Mutating a nanobody against a TfoX/Sxy regulator

The target is a TfoX/Sxy family transcriptional regulator of competence genes from Knoellia remsis.

Target sequence: MPGVPVRGTMARMAYDEVLAQRVREIVGGDPDVTERKMFGGLGFMFGGSMGVAAASRGALMVRVDPEESEALTARAGVERMEMKGRSMAGWLLVDQSVLEGDAALEEWVERGADFARSLPPKE

Starting nanobody, numbered sequentially along the chain: QVQLVESGGGLVQPGGRLRLSCAASGFTTDNILFQWYRQSPGTERELVAAIWAAIGMTDYGDSVKGRFTISRDNAKTTVYLEMNSLKPEDTATYYCSADDGYGGYWGRGTQVTVSS

The predicted pose of the binder on its target:
Amino acid sequence: MPGVPVRGTMARMAYDEVLAQRVREIVGGDPDVTERKMFGGLGFMFGGSMGVAAASRGALMVRVDPEESEALTARAGVERMEMKGRSMAGWLLVDQSVLEGDAALEEWVERGADFARSLPPKE
Amino acid sequence: QVQLVESGGGLVQPGGRLRLSCAASGFTTDNILFQWYRQSPGTERELVAAIWAAIGMTDYGDSVKGRFTISRDNAKTTVYLEMNSLKPEDTATYYCSADDGYGGYWGRGTQVTVSS
């Protein structure tokens, strides 16, 4: 019998389904929005480019202009997304405490969506 | 400017294997998400595999897990998709894609046809 998959291929972190549903309610009327699971998160694609992703523990990954990252990370609860100690240019992680109000979530979702839509069309 | 150029597509019999290459140049950072997508006529593009170049973390679409492997060479100039146990349903145009935080980029694609 084949062996059990190696644990090092990672149990994917479960994204926060409640947050994902809140994002859907903000963007669900937009026909160019699609969803894509990747690396344990649920990404929301705007015109084919990821703008935000629901992560674990109610956190939201938000795509921003890399030139704006320093100013945005000055806000409490907002930090650069890092993986294994490397900063991911243009990606922020917004803590759940920032997103408790619907207005705040809408602001961050719109920021990510606007940036994703500003990218050159794929193809 | 960023350029992505795919190669290695072709006609292959079911059960066969192919290796696709994506020559990647023009990036100013090493924090890049490389992806392979595929698309058959009349369908949406489907994520096949992804790799974060700086850390080597990979992920795969459910339909290809265990059969396909994404990798990157030591010089970090070429991303590969090794495709084993190919099936007719793998027939598609395969696209290399990259996201470096400043933009999203696509190659022009390479055709893979799996047919008896």

Every structure and outcome here is a computed prediction, untested by experiment.

1. What do L33N and A50V do at a hydrophobic patch? The nanobody's Leu33 (CDR1) and Ala50 (CDR2) both rest against the target's Met38 and Phe39. Result: the modelled interface deteriorates, and the starting sequence remains the working design. The mutant cannot be placed reliably. A polar asparagine may suit this greasy patch poorly, or valine may crowd it.

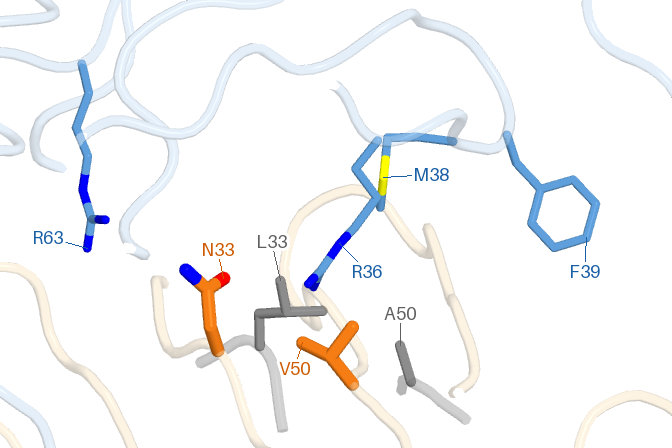
L33N and A50V near the target's Met38 and Phe39, with old side chains gray, new ones orange and target residues blue. Throughout, dashed lines are the polar contacts of just the one model drawn; the text goes by what most predictions agree on, which may be fewer bonds.

2. Can two small residues grow, as in A54Q and G103W? Ala54 in CDR2 touches the target's Arg86, while Gly103 in CDR3 only grazes its Arg63 and Leu119. Result: the pair makes the modelled interface deteriorate. With no dependable pose, the cause is open, though tryptophan needs far more room than glycine.

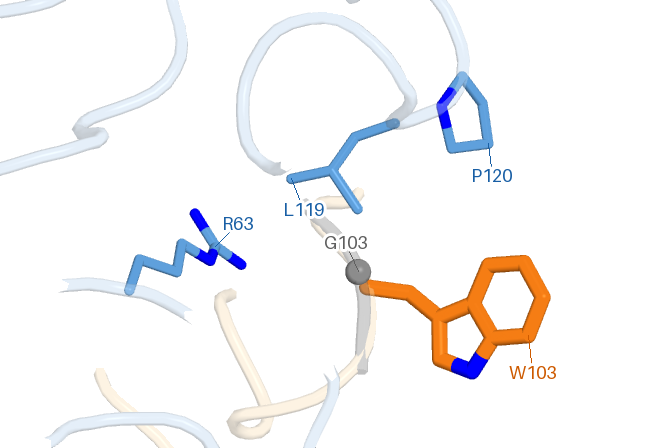
G103W overlaid on the working design's pose, near the target's Arg63 and Leu119.

3. How about W52Y with G103N? CDR2's Trp52 lies against the target's Phe39, Met83 and Met88, and Gly103 sits at the edge of the contact. Result: the modelled interface deteriorates, leaving the mutant's position uncertain. Tyrosine may cover those three hydrophobic side chains less fully, but the lost glycine could matter as much.

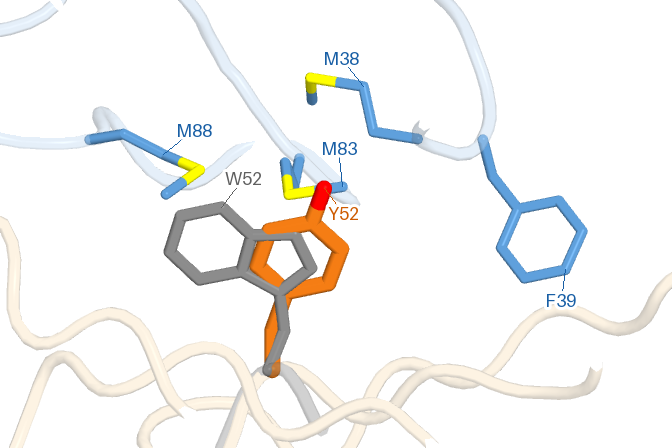
W52Y beside the target's Phe39, Met83 and Met88.

4. What follows from I55L and D100W? Ile55 in CDR2 contacts the target's Met83 and Lys84, and Asp100 in CDR3 brushes its Ala89. Result: deterioration of the modelled interface, with no trustworthy pose. Leucine moves a branch point and tryptophan replaces a charge with a large ring system; either could disturb the fit.

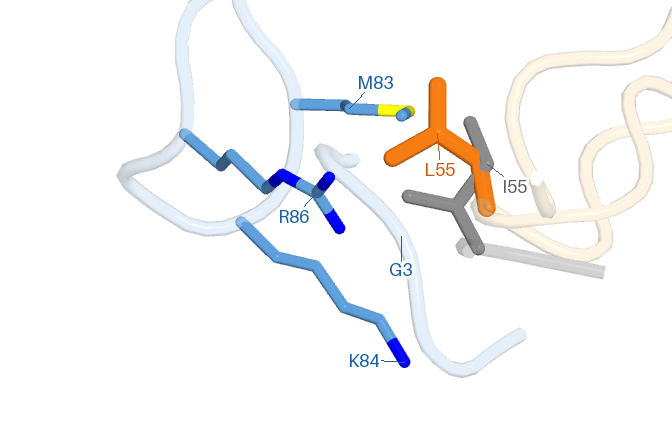
I55L near the target's Met83, Lys84 and Arg86.

5. Does an aromatic ring suit CDR1, through N31F? Asn31 hydrogen bonds to the backbone of the target's Ser87 and leans on its Met88. Result: the modelled interface deteriorates on this mutation alone. No pose is convincing, but phenylalanine cannot make that hydrogen bond, so the small polar amide is probably useful beside this target loop.

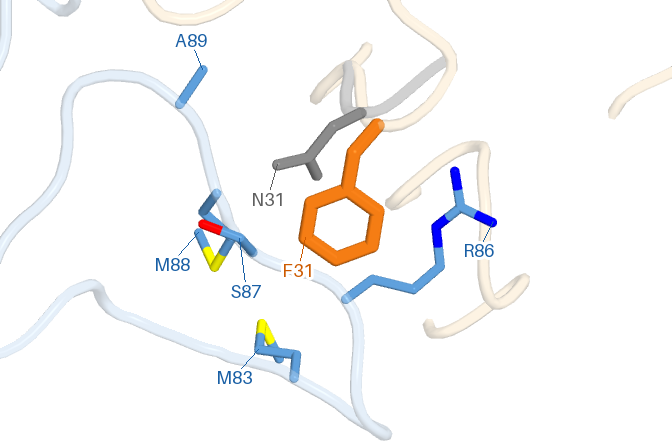
N31F superimposed on the working design's pose, by the target's Ser87, Met88 and Ala89.

6. What happens in CDR3 with G101A and Y105M? Gly101 skims several target residues, including Arg63, Pro66 and Phe115, while Tyr105 has no consistent contact. Result: the modelled interface improves greatly, and this mutant becomes the working design. Ala101 settles against the target's Pro66, and Met105 lightly touches its Lys122 and Glu123. The nanobody's Asp99 switches its salt bridge from the target's Arg63 to Lys122, which also gains a hydrogen bond from the nanobody's Ser97. Ile55 shifts from the target's Lys84 to Arg86, and Leu47 leaves the target's Arg36. Alanine may steady the loop while adding a small hydrophobic contact, though the mutations' separate roles are unknown.

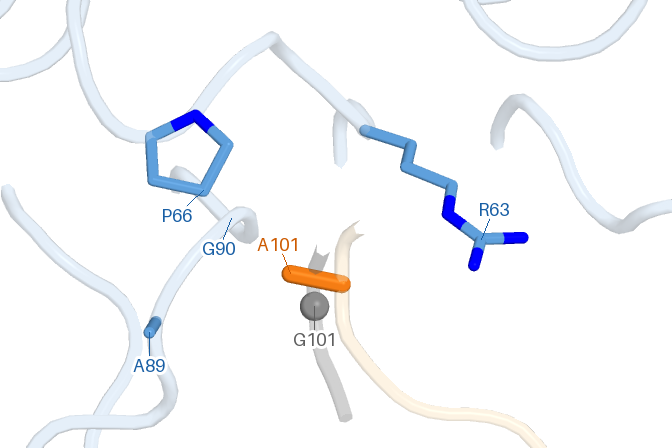
G101A among the target's Arg63, Pro66, Ala89 and Gly90.

7. Does one methyl group matter in S97T? Ser97, at the base of CDR3, hydrogen bonds to the target's Lys122. Result: the modelled interface improves, so Thr97 joins the working design. Threonine keeps the bond and also packs against the lysine. The nanobody's Asp99 now presses on Lys122 too, and its Tyr102 reaches the target's Phe115. The likely benefit is that threonine serves both the lysine's charged tip and its hydrocarbon stem.

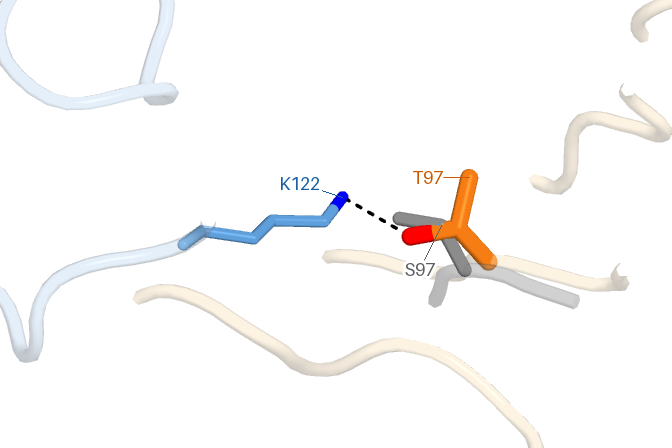
S97T next to the target's Lys122.

8. What if CDR3 turns more hydrophobic with D99I and Y102F? Asp99 forms a salt bridge with the target's Lys122. Tyr102 hydrogen bonds to the target's Asp65 and lies against its Pro66 and Phe115. Result: the modelled interface deteriorates sharply. The pose becomes uncertain, plausibly because neither replacement can make its predecessor's polar interaction.

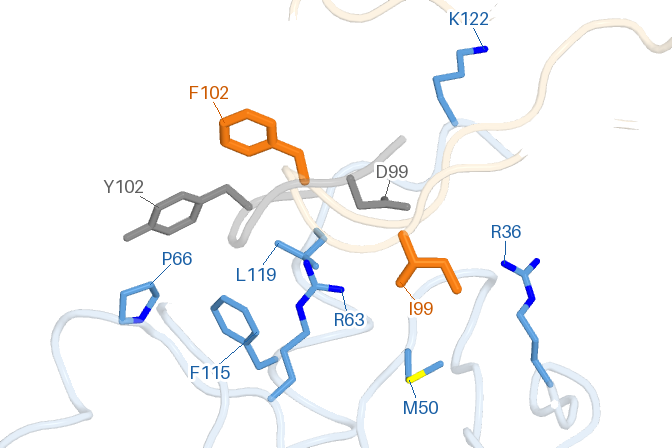
D99I and Y102F with target residues including Pro66, Phe115 and Lys122.

9. Is there room for I55Y and A101M? Ile55 now nestles against the target's Met83, Arg86 and Met88, and Ala101 against its Pro66. Result: a large deterioration of the modelled interface follows, without a reliable pose. Both mutations add bulk where contact already exists, so crowding at either site is a reasonable guess.

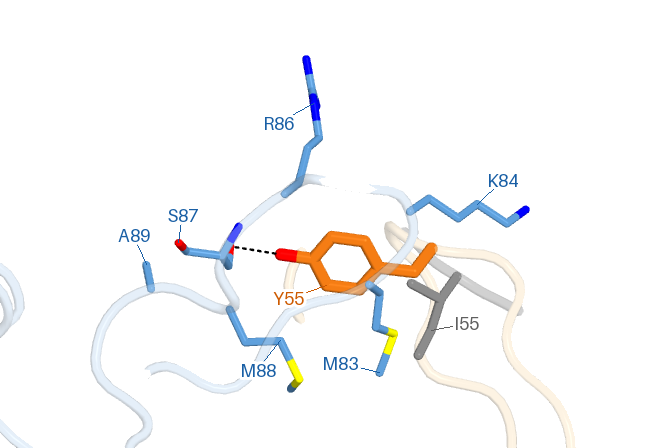
I55Y by the target loop from Met83 to Ala89.

10. How do two amides fare in T58N and D59Q? In CDR2, Thr58 only just reaches the target's Phe39. Asp59 packs against Phe39, hydrogen bonds to its backbone and forms a salt bridge with the target's Arg12. Result: the modelled interface deteriorates markedly. Gln59 keeps both Phe39 interactions but loses the salt bridge, Asn58 makes no lasting contact, and the nanobody's Ala50 slips off the target's Met38. The missing charge may contribute, although T58N could too.

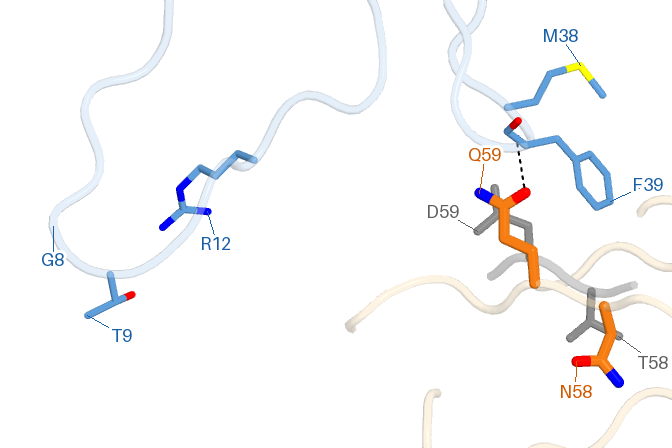
T58N and D59Q near the target's Arg12, Met38 and Phe39.

11. What about aromatics at polar positions, with D59W and T97Y? Asp59 engages the target's Arg12 and Phe39, and Thr97 holds its Lys122. Result: the modelled interface deteriorates badly, and no placement is credible. Tryptophan removes the negative charge and tyrosine puts the hydroxyl much farther out, so either may break a short-range interaction.

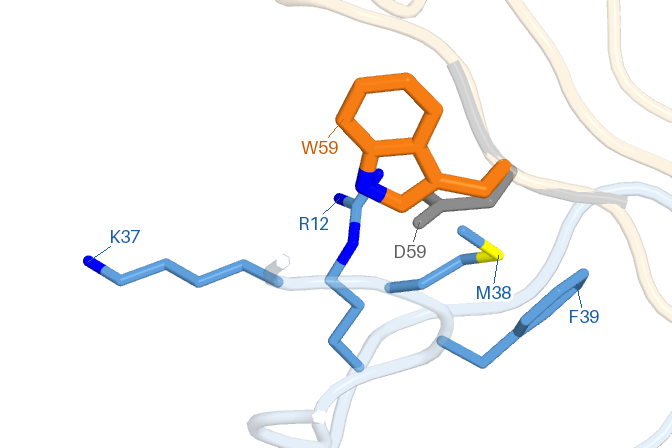
D59W laid over the working design's pose, near the target's Arg12 and Phe39.

12. What comes of trimming two side chains with I55V and Y102F? Ile55 meets the target's Met83, Arg86 and Met88, while Tyr102 meets its Asp65, Pro66 and Phe115. Result: the modelled interface deteriorates steeply. Val55 trades Met88 for the target's Lys84, adding a backbone hydrogen bond there. Phe102 keeps Pro66 but loses Phe115 and the bond to Asp65. The nanobody's Leu33 and Asp99 also stop packing on the target's Met38 and Lys122, respectively. The missing tyrosine hydroxyl is the likelier cause, as it may hold the ring in place.

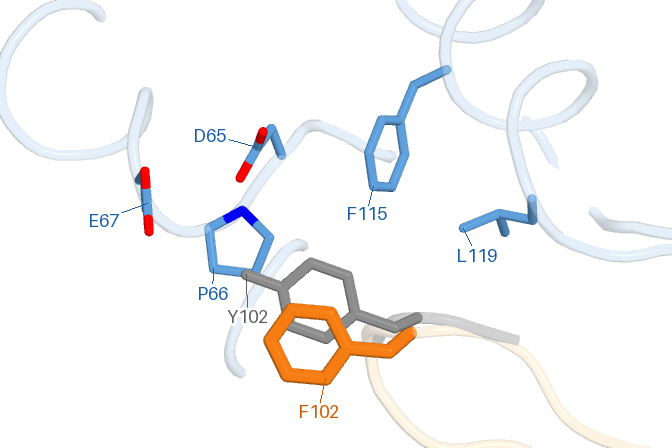
Y102F beside the target's Asp65, Pro66 and Phe115.

13. Can N31L stand in for asparagine? In the current working design, Asn31's only steady partner is the target's Met88. Result: the modelled interface deteriorates substantially, and the pose is unresolved. Leucine would seem a natural neighbour for methionine, so that contact does not explain the outcome. With phenylalanine also faring poorly here, polarity probably matters.

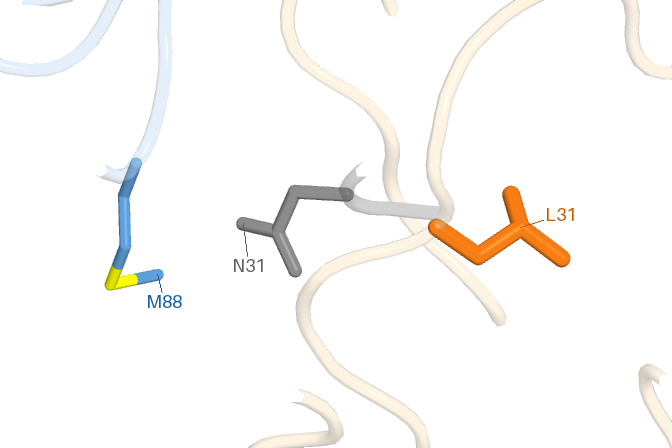
N31L next to the target's Met88.

14. Will CDR3 take a ring through G104Y? Gly104 makes only glancing contact with the target's Lys122. Result: this single mutation makes the modelled interface deteriorate severely. There is no firm pose to inspect. The loop may need glycine's backbone freedom, or there may be no space for tyrosine.

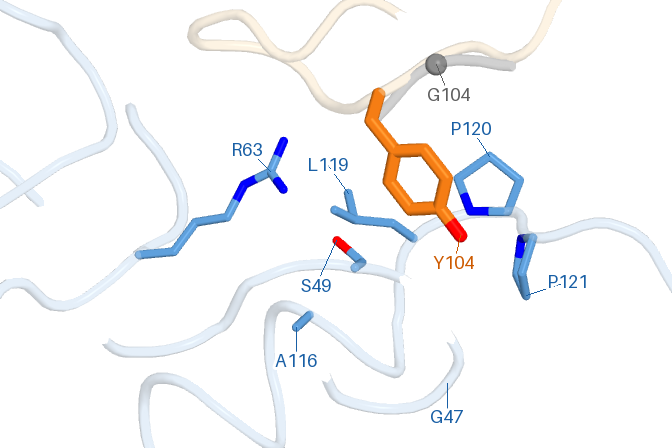
G104Y near the target's Arg63, Leu119 and Pro120.

15. Do F34M and G103N matter, away from the main contacts? Phe34 in CDR1 has no stable target partner, and Gly103 passes lightly over the target's Arg63 and Leu119. Result: the modelled interface deteriorates considerably. Neither new residue holds the target, and the nanobody's Asp99 no longer packs against the target's Lys122. These small contact changes explain little. Position 34 usually faces a nanobody's core, so either mutation might act by changing loop shape.

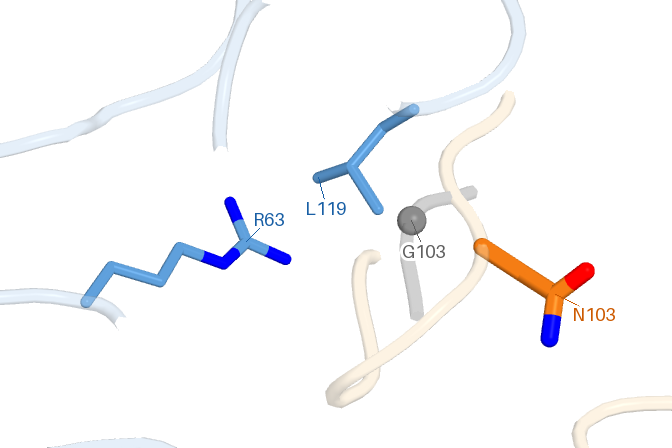
G103N near the target's Arg63 and Leu119.

16. How does CDR2 respond to A54L with I55V? Ala54 touches the target's Arg86, and Ile55 touches its Met83, Arg86 and Met88. Result: the modelled interface improves, and both mutations enter the working design. Leu54 stays on Arg86, perhaps covering more of its stem. Val55 contacts Met83, Lys84 and Arg86 and again makes a backbone hydrogen bond to Lys84. The nanobody's Asn31 gains packing and a backbone hydrogen bond at the target's Ala89. Neither mutation can be credited alone, but valine's presence here adds to the suspicion of Y102F in mutant 12.

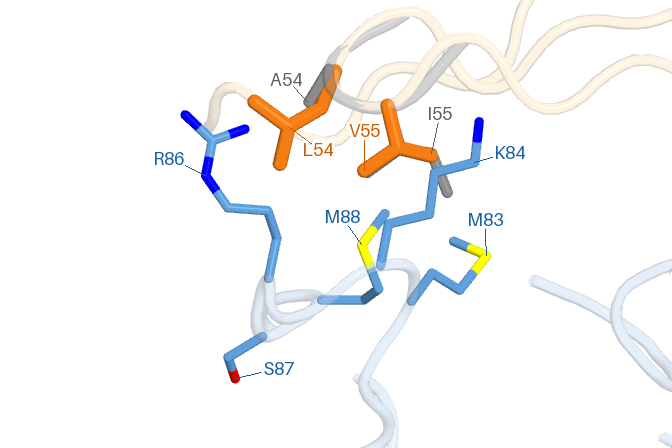
A54L and I55V against the target's Met83, Lys84 and Arg86.

17. What do N31L and V55F do along the same target loop? Asn31 contacts the target's Met88 and Ala89, bonding to the latter's backbone, and Val55 fits against its Met83, Lys84 and Arg86. Result: the modelled interface deteriorates heavily, with no clear pose. N31L was already harmful alone and removes the bonding amide, so any crowding by phenylalanine is conjecture.

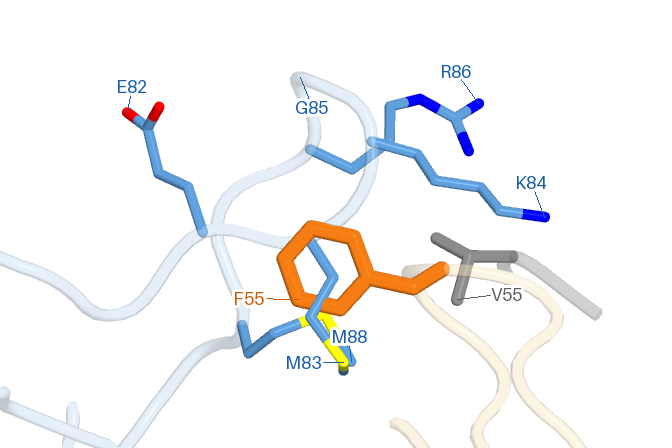
V55F overlaid on the working design's pose, beside the target's Met83, Lys84 and Arg86.

18. What does a negative charge do in T97E? Thr97 both hydrogen bonds to and packs against the target's Lys122. Result: the modelled interface holds about level, and the working design keeps threonine. Glu97 forms salt bridges with the target's Arg36 and Lys122, but positions 97 and 99 of the nanobody no longer pack on the lysine. The new charge pairs seem merely to offset the lost packing.

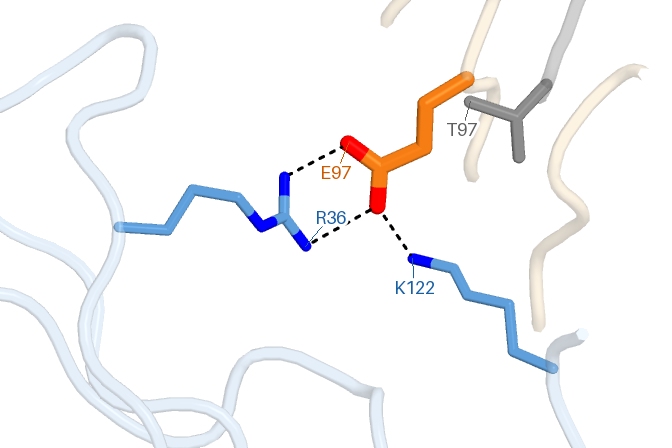
T97E with the target's Arg36 and Lys122.

19. Are D59E and T97V close enough substitutes? Asp59 here contacts only the target's Phe39, including its backbone, while Thr97 grips Lys122. Result: the modelled interface deteriorates strongly, and the mutant has no settled pose. Glutamate keeps the charge but reaches farther, and valine keeps the shape but lacks the hydroxyl. Either could upset a hydrogen bond.

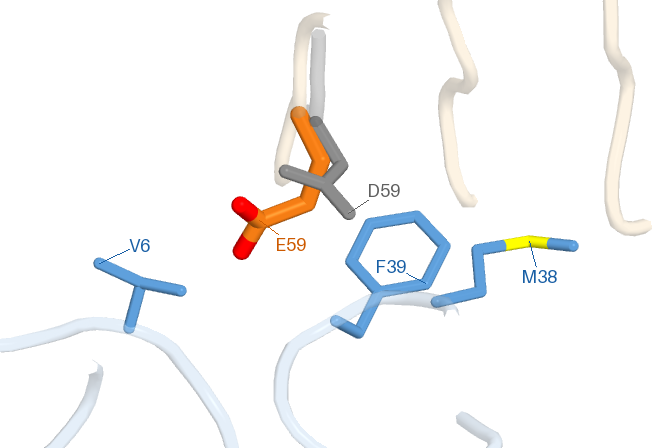
D59E superimposed on the working design's pose, near the target's Met38 and Phe39.

The best design overall is mutant 16, carrying A54L, I55V, S97T, G101A and Y105M. Its interface is confidently predicted and is a large modelled improvement on the start.

Final sequence: QVQLVESGGGLVQPGGRLRLSCAASGFTTDNILFQWYRQSPGTERELVAAIWALVGMTDYGDSVKGRFTISRDNAKTTVYLEMNSLKPEDTATYYCTADDAYGGMWGRGTQVTVSS

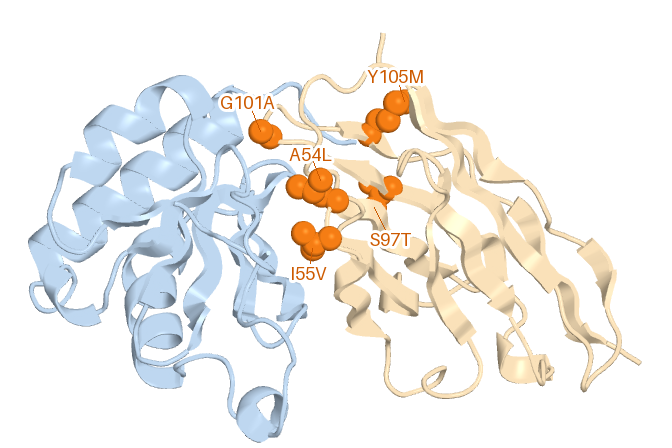
The final complex, with the target pale blue, the nanobody pale orange and the side chains that differ from the start as orange spheres.

So what does this target want? The predictions favor hydrophobic cover for its Met38, Phe39, Met83 and Met88, supplied by the nanobody's Leu33, Ala50, Trp52 and Met57, with Asp59 bonding to the Phe39 backbone. Along the target loop from Met83 to Ala89, they favor leucine at nanobody position 54 paired with compact valine at 55, and polar asparagine at 31.

In CDR3, the predictions favor small Ala101, introduced together with Met105, against the target's Pro66, and Tyr102 with its hydroxyl on the target's Asp65. The target's Lys122 is best surrounded by both polar and packing partners: threonine at nanobody position 97 (glutamate does about as well), aspartate at 99 and the framework's Trp106.

The clearest nanobody changes to avoid, each tested alone, are leucine or phenylalanine at 31 and tyrosine at 104. Paired mutations also argue, less directly, against replacing Asp59 or Gly103, removing Tyr102's hydroxyl, or putting an aromatic ring at 55. Overall, the predictions favor modest adjustments in size that preserve the existing hydrogen bonds.